User: The target is an XRE family transcriptional regulator from Hyphomicrobiales: MFCTRMDILEQLAFNLRRIRVANGISQDELALMSNVERAYVGHIERGKKNPTVITLDKLATALNCHIADFFAEIEEESENPTLPRGRKGNGEKGLR

The starting antibody Fv is: VH: QITLKESGPTLVKPTQTLTLTCTFSGFSLDDPGQLDSWIRQPPGKALEWLASISYADFERYNPSLKSRLTVTKDTSKNQVVLTMTNMDPVDTATYYCARRNRYKYDYWGQGTLVTVSS VL: DIQMTQSPSSLSTSVGDRVTITCRASQDIIYYLAWYQQKPGKAPKLLIYDRKKLQSGVASRFSGSGSGTDFTFTISSLQPEDVATYFCQQTFIIKGTFGQGTKLEIK

Predicted structure:
């Protein structure tokens, strides 16, 4: 295997977090919007879970991004993004 | 073949509520990956995103205007509706509806000029 | 919020000249940048998306480049019909912010 599981899961965790934070969405809001369990979103962003393609599609749908964006190249010195204290998502649910 | 058309009042008095309707032809509001948006342009000024509603019914609002904006869709009529409360003369602009396919706005309505004055 | 700073604000040049317009994002947007052309009284027309992909039906004299925070739009040989205002837009997030625009004229 030419790529370790940590490298792939770390790449996913970083990109999911940066896309989510850039959109102003908390982990709880993303879980609700994507119909993915809250703890599972947290585990993915900590690099602790290898989610299915279907789970990634649910996350990408909620973030209105392409699933491939979760695997964009990471600059070696990038820092993990965080939300400011008290940040809230801008989405509201209709029937979903 | 695909068209978007804005409709609604062209003259609104200060403090009134503006309601604009975008009617879509040639595609479904539920097409995956689509985001339907309202964008305005004051005369001679930059475009400003107001609100969006996704194919999955997620609503997003410009934070500086969020308290004044509501976006809804009616899939049976193929319509997206914007409501903007407490109109002021600074809100005079051309209002566009536009469809975003993930990373590009490839379909725009012709726009409707809304003038806010006494 | 992601601010888009576009320059120059206006540009006057001759038919056949190469035109360059720049757009800078306040934070990394990878390559999710679009360029639009807008003529007076008309809606914007998409020219380029994902920094460099030409929209269907757009002339090949239009091109884009860049990544991260710094992006460039080029018209290789200016034509009379290219007189318009040009806008960049970041499409990295749902709140897609626009640049202030560049008014292009022929002298």
């Amino acid at each position: 295997m030419f790529c370790t599981r940590m490298d792939i899961l770390e790449q996913l965790a970083f990109n999911l977090r940066r896309i989510r934070v850039a959109n102003g969405i908390s982990q709880d809001e993303l879980a609700l919007m994507s119909n993915v369990e809250r703890a599972y979103v947290g585990h993915i962003e900590r690099g602790k879970k290898n989610p299915t393609v279907i789970t990634l599609d649910k996350l990408a749908t909620a973030l209105n991004c392409h699933i491939a964006d979760f695997f964009a190249e990471i600059e070696e010195e990038s820092e993990n993004p965080t939300l400011p204290r008290g940040r809230k998502g801008n989405g509201e649910k209709g029937l979903r | 073949q695909i068209t978007l058309k804005e409709s609604g009042p062209t003259l609104v008095k200060p403090t009134q509520t503006l309601t604009l309707t975008c009617t879509f032809s040639g595609f479904s509001l539920d097409d995956p990956g689509q985001l339907d948006s309202w964008i305005r342009q004051p005369p001679g000024k930059a475009l400003e995103w107001l609100a969006s509603i996704s194919y999955a019914d997620f609503e997003r609002y410009n934070p500086s205007l969020k308290s004044r904006l509501t976006v809804t869709k009616d899939t049976s009529k193929n319509q997206v509706v914007l409501t903007m409360t407490n109109m002021d003369p600074v809100d005079t602009a051309t209002y566009y509806c536009a469809r975003r396919n993930r990373y590009k706005y490839d379909y725009w309505g012709q726009g409707t000029l809304v003038t806010v004055s006494s | 919020d992601i601010q888009m700073t576009q320059s120059p604000s206006s540009l006057s040049t001759s038919v056949g000249d190469r035109v360059t317009i720049t757009c800078r994002a306040s934070q990394d947007i990878i390559y999710y940048l679009a360029w639009y052309q807008q003529k007076p009284g008309k809606a914007p027309k998409l020219l380029i998306y994902d920094r460099k992909k030409l929209q269907s039906g757009v002339a090949s004299r239009f091109s884009g480049s860049g990544s991260g925070t710094d992006f460039t739009f080029t018209i290789s040989s200016l034509q009379p019909e290219d007189v318009a205002t040009y806008f960049c837009q970041q499409t990295f997030i749902i709140k897609g912010t626009f640049g202030q625009g560049t008014k292009l004229e022929i002298k």

Where does it sit on the target?

Reply: Every structure and effect described here is computed by a model, not measured. Numbering is sequential along each chain.

Heavy Arg102 and Tyr103 hydrogen-bond to the target's backbone at Cys65 and His66, while heavy Tyr103 and light Tyr32 hydrogen-bond to its Asp69. Heavy Tyr55, Phe58 and Arg60 rest against target Thr61, Met33 and Ile25, respectively. The light chain also covers the target helix bearing Arg18, Ala22 and Asn23.

User: What happens with heavy R60P and light Y32F?

Reply: Predicted affinity decreases. No reliable pose emerges, so any explanation is an inference. Phenylalanine in CDR-L1 lacks the hydroxyl that light Tyr32 offers target Asp69, and proline may distort CDR-H2 where heavy Arg60 meets target Ile25. The starting design remains the parent sequence, the best so far and the basis for new replacements.

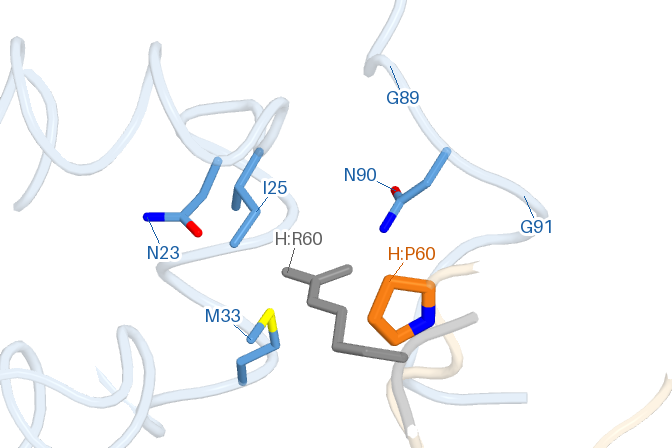
Heavy R60P is shown with target Asn23, Ile25 and Met33, the old side chain in gray, the new in orange and target residues in blue. Each close-up shows one of several predicted models, with close polar atoms joined by dashes; the text follows the consensus of the predictions, so the two can differ.

User: What about heavy L35K, A56E, E59K and R60D?

Reply: Predicted affinity decreases sharply, and the antibody cannot be placed with confidence. In the parent sequence, heavy Leu35 grazes target Asn64 and heavy Arg60 lies against target Ile25, while the other two have no consistent partner. Short, charged aspartate may suit that hydrophobic isoleucine poorly, though any of the new charges could contribute.

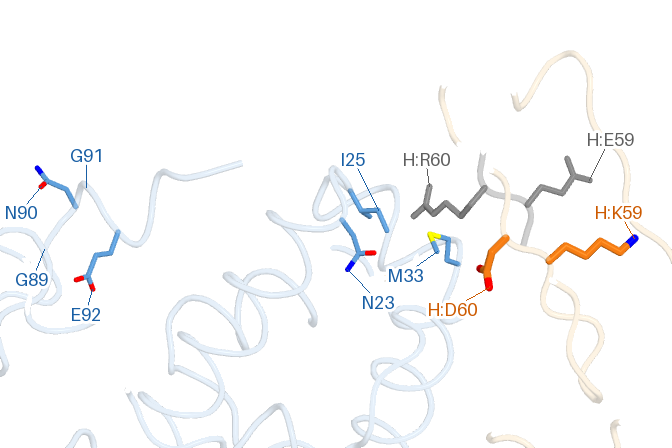
Heavy R60D and E59K appear with target Asn23, Ile25 and Met33.

User: And heavy Y61F with R100Y?

Reply: There is a large decrease in predicted affinity, with no dependable pose. The old contacts explain little: heavy Tyr61 has no regular target partner, and heavy Arg100, in CDR-H3, only brushes target Asn64.

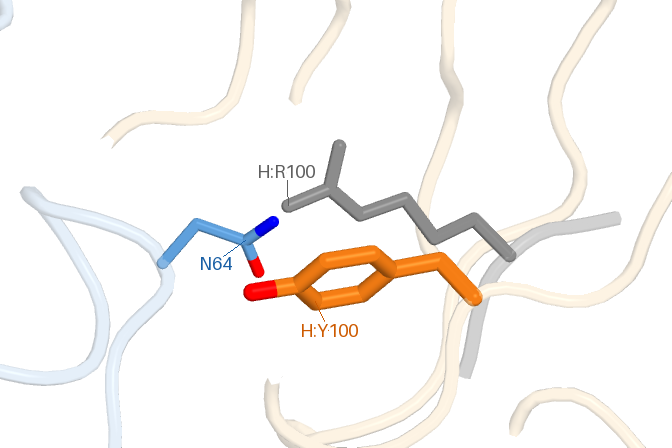
Heavy R100Y is drawn with target Asn64.

User: How does a design with heavy E59K and R60I plus light I30S and F92Y fare?

Reply: Predicted affinity increases, and this becomes the parent sequence. In CDR-L3, light Phe92 lay against target Ile19 and Ala22, whereas tyrosine hydrogen-bonds to target Arg18, plausibly through its added hydroxyl. Light Ser30 gives up isoleucine's packing against that arginine, heavy Ile60 loses target Ile25, and heavy position 59 still has no steady partner.

The antibody also shifts, so the backbone of heavy Gly33 bonds to target Asn64, heavy Tyr55 reaches target Ala62, and heavy Ala56 meets target Met33. The gain may come from this new seating, but no single replacement can be credited.

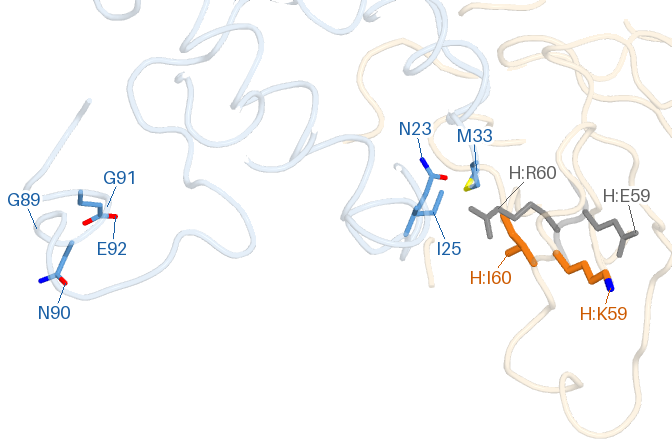
Heavy R60I and E59K are shown with target Asn23, Ile25 and Met33.

User: What do heavy P32A, Y55D and Y103T do together with light Y31K?

Reply: They decrease predicted affinity greatly. Heavy Asp55 loses the ring's packing against target Thr61 and Ala62. Heavy Thr103 merely skims target Asn64 and His66, where tyrosine covered Cys65, His66 and Asp69. The faint contacts of heavy Pro32 and light Tyr31 vanish too. The antibody moves, bringing CDR-H2 to target Glu92 and Lys93, which apparently cannot make up for the missing aromatic surfaces.

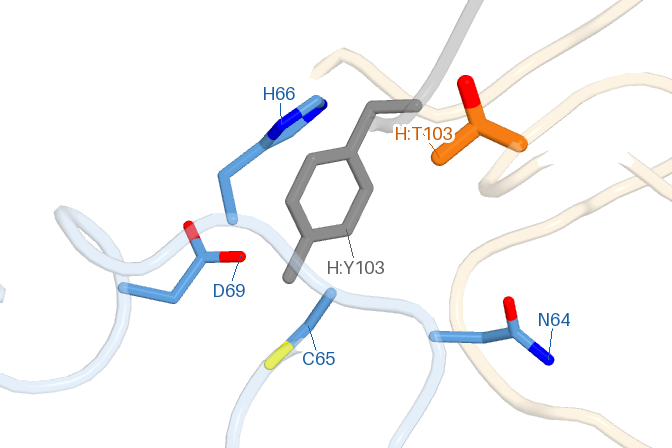
Heavy Y103T appears with target Asn64, Cys65, His66 and Asp69.

User: What about heavy G33Y, F58Y and Y103L with light Y32F?

Reply: Predicted affinity decreases steeply, and the pose is uncertain. Heavy Leu103 and light Phe32 both lack the hydroxyl for bonding to target Asp69. Added bulk might also disturb heavy Gly33's backbone bond to target Asn64, or heavy Phe58's fit against target Ile25, Glu29 and Met33.

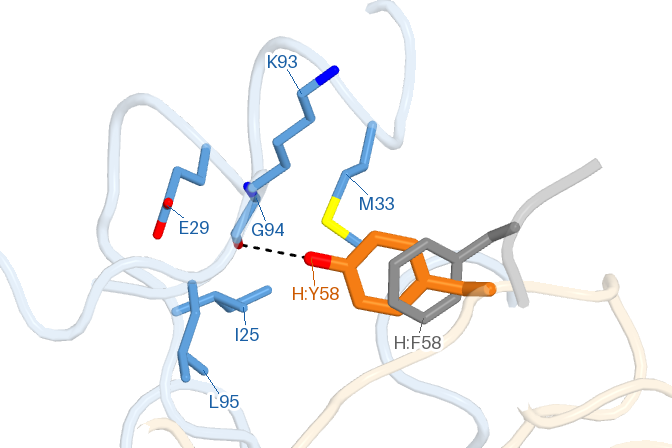
Heavy F58Y is drawn with target Ile25, Glu29 and Met33.

User: And heavy G33K and R102S with light Y32A and I93L?

Reply: This design shows a large decrease in predicted affinity. Heavy Arg102 hydrogen-bonds to target Thr61 and the backbone of Ala60 and Cys65, but serine keeps only the bond from its own backbone to target Asn64. Light Ala32 loses target Asp69, while light Leu93 preserves the packing against target Ala22 and Asn23. In the altered pose, heavy Lys33 gains a salt bridge to target Asp57 and a hydrogen bond to Thr61, seemingly too little to compensate.

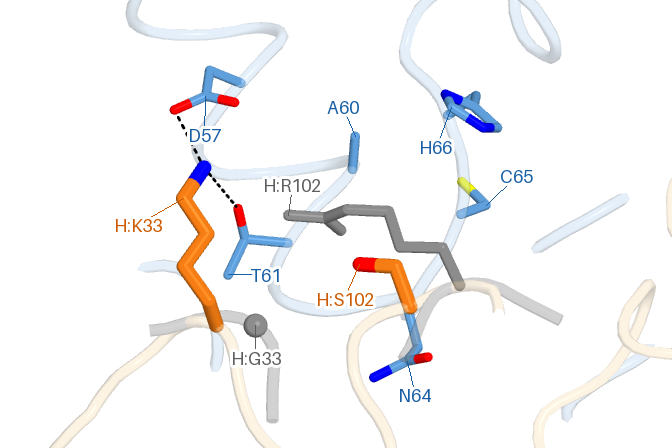
Heavy R102S and G33K are shown with target Asp57, Ala60, Thr61, Asn64 and Cys65.

User: What follows from heavy L35D, Y55N and R102Y plus light I94K?

Reply: Predicted affinity decreases markedly, with no trustworthy pose to inspect. Tyrosine probably cannot reproduce the spread of hydrogen bonds from heavy Arg102's guanidinium group, and asparagine lacks heavy Tyr55's broad ring. The design also adds charge at heavy position 35, near target Asn64, and at light position 94, where isoleucine lay against target Asn23.

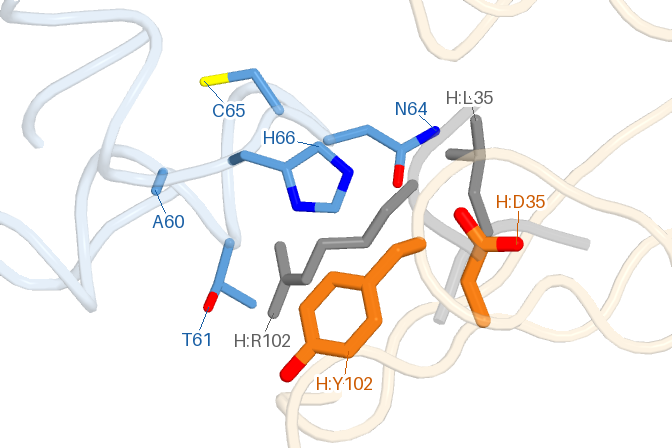
Heavy R102Y and L35D appear with target Ala60, Thr61, Asn64 and Cys65.

User: What about just heavy Y55D and Y103R?

Reply: Predicted affinity decreases. Heavy Arg103 looks like a reasonable chemical match: it keeps tyrosine's packing against target Cys65, forms a salt bridge with Asp69 and bonds through its backbone to Asn64. Heavy Asp55, however, loses target Thr61 and Ala62, and nearby heavy Ala56 and Phe58 lose target Met33 and Ile25, respectively. That suggests the cost lies in CDR-H2, although neither replacement is tested alone.

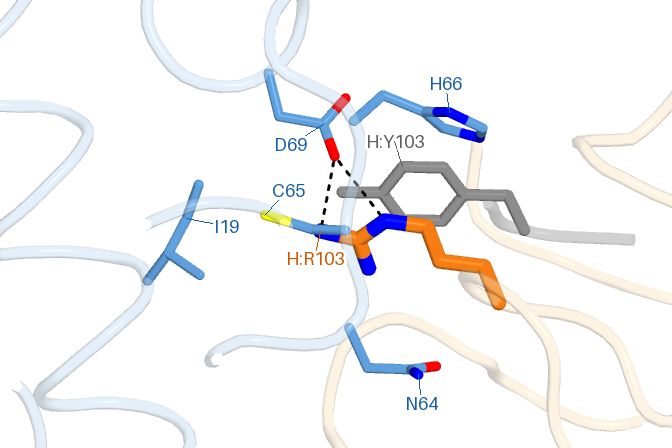
Heavy Y103R is drawn with target Asn64, Cys65, His66 and Asp69.

User: How do heavy G33R, L35I, F58Y and Y103F turn out?

Reply: They bring a large decrease in predicted affinity and leave the placement unresolved. Heavy Phe103 retains a ring but no hydroxyl for target Asp69, and arginine may crowd CDR-H1 where glycine approaches target Asn64. Heavy F58Y adds a polar group near a partly hydrophobic patch, but its effect cannot be separated from the rest.

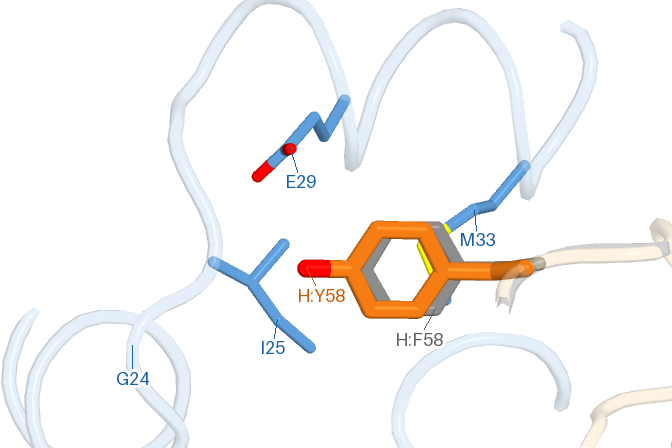
Heavy F58Y, laid onto the parent sequence's pose, is shown with target Ile25, Glu29 and Met33.

User: And heavy L29V, A56L and Y103R with light Y32K?

Reply: Predicted affinity decreases strongly, and no convincing pose is found. Both tyrosines that bond to target Asp69 become positively charged residues, which might repel each other. Leucine may also be too large where heavy Ala56 meets target Met33. Heavy Leu29 has no stable target contact to lose.

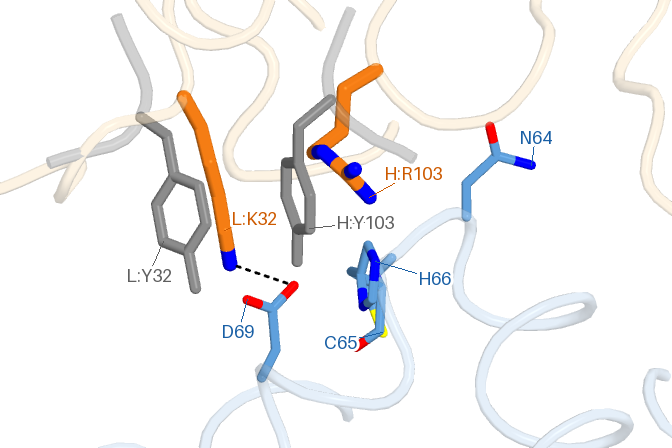
Heavy Y103R and light Y32K appear with target Asn64, Cys65, His66 and Asp69.

User: What about light S30Y and Y32K?

Reply: Predicted affinity increases, and both CDR-L1 replacements join the parent sequence. Light Tyr30 lies against target Arg18, where serine made no lasting contact, and light Lys32 turns the hydrogen bond with target Asp69 into a salt bridge. Light Tyr92 also gains packing against target Ala22.

An aromatic ring suits arginine's flat, charged end, and lysine complements aspartate, so either replacement could be responsible. Light Y32K was also in the previous design, which suggests that the loss there came from its companions or from the combination.

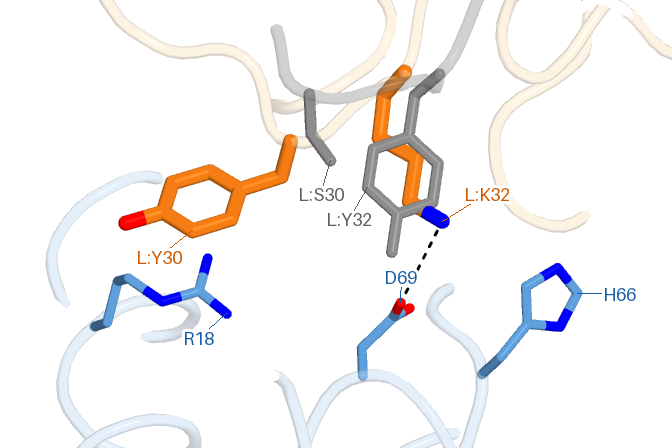
Light Y32K and S30Y are drawn with target Arg18, His66 and Asp69.

User: What do heavy L29A and light Y31K do?

Reply: Predicted affinity is essentially unchanged, so the parent sequence stays. Neither position engages the target steadily, before or after. Target Thr61 exchanges packing with heavy Tyr55 for packing with heavy Pro32, apparently an even trade.

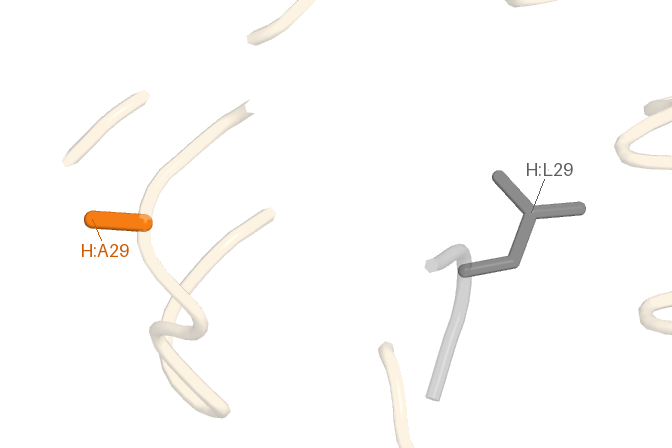
Heavy L29A is shown with the old binder laid onto the new pose and no target residue close enough to draw.

User: And heavy R100T with light I94H?

Reply: A large decrease in predicted affinity results. In the current parent sequence heavy Arg100 hydrogen-bonds to target Asn64, which the shorter threonine hardly reaches. Light His94 keeps isoleucine's backbone bond to target Asn23 and adds contacts with Ala62, Leu63 and Asn64. But the antibody repositions, breaking the bonds from heavy Gly33 to target Asn64 and from heavy Arg102 to target Ala60. Disrupting this network may outweigh the additions.

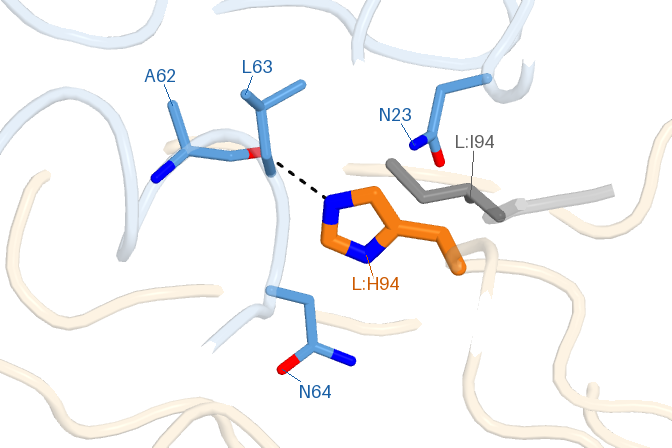
Light I94H appears with target Asn23, Ala62, Leu63 and Asn64.

User: What about heavy G33A, Y55N, F58M and Y103K?

Reply: Predicted affinity decreases sharply. Heavy Asn55 loses target Thr61 and Ala62, and heavy Met58 keeps target Met33 but trades Ile25 and Glu29 for Ala62. Heavy Lys103 touches target His66 without pairing with Asp69. Heavy Ala33 retains the backbone bond to target Asn64 despite a changed pose, so removal of the aromatic rings seems the likelier cause.

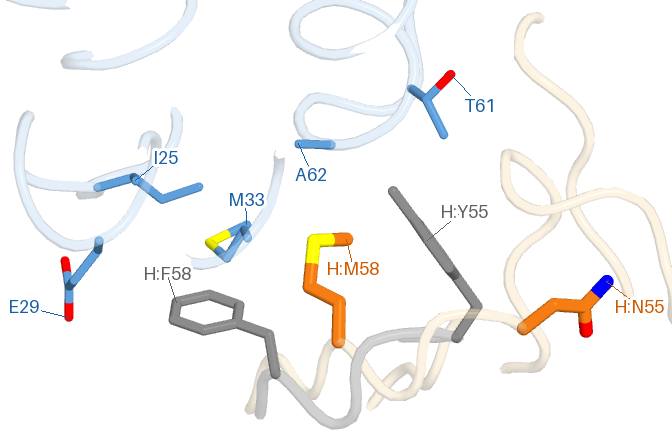
Heavy F58M and Y55N are drawn with target Ile25, Glu29, Met33, Thr61 and Ala62.

User: Which design comes out best overall?

Reply: It carries heavy E59K and R60I with light I30Y, Y32K and F92Y: VH: QITLKESGPTLVKPTQTLTLTCTFSGFSLDDPGQLDSWIRQPPGKALEWLASISYADFKIYNPSLKSRLTVTKDTSKNQVVLTMTNMDPVDTATYYCARRNRYKYDYWGQGTLVTVSS VL: DIQMTQSPSSLSTSVGDRVTITCRASQDIYYKLAWYQQKPGKAPKLLIYDRKKLQSGVASRFSGSGSGTDFTFTISSLQPEDVATYFCQQTYIIKGTFGQGTKLEIK

Its predicted affinity is far higher than the starting design's, and its modelled interface is moderately confident.

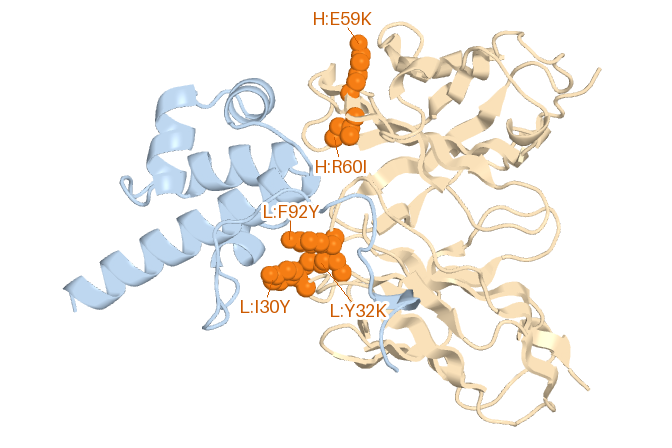
The whole final complex shows the target in pale blue and the binder in pale orange, with side chains that differ from the start as orange spheres.

User: So what does this target want from a binder?

Reply: The predictions favor a hydrogen-bonded center. Heavy Arg102 reaches target Ala60, Thr61 and Cys65, while heavy Arg100 and the backbone of heavy Gly33 hold target Asn64. Target Asp69 is best served by tyrosine at heavy 103 together with lysine at light 32.

Around that center they favor aromatic and hydrophobic side chains: heavy Tyr55 on target Thr61 and Ala62, heavy Phe58 on target Ile25, Glu29 and Met33, light Tyr30 and Tyr92 at target Arg18, and light Ile93 and Ile94 around target Asn23.

Because replacements always come in groups, these preferences are inferences. The predictions argue against shortening the CDR-H3 arginines, putting bulk at heavy 33, removing the rings at heavy 55 and 103, or stripping target Asp69 of its polar partners. New contacts, even salt bridges, do not appear to repay those losses.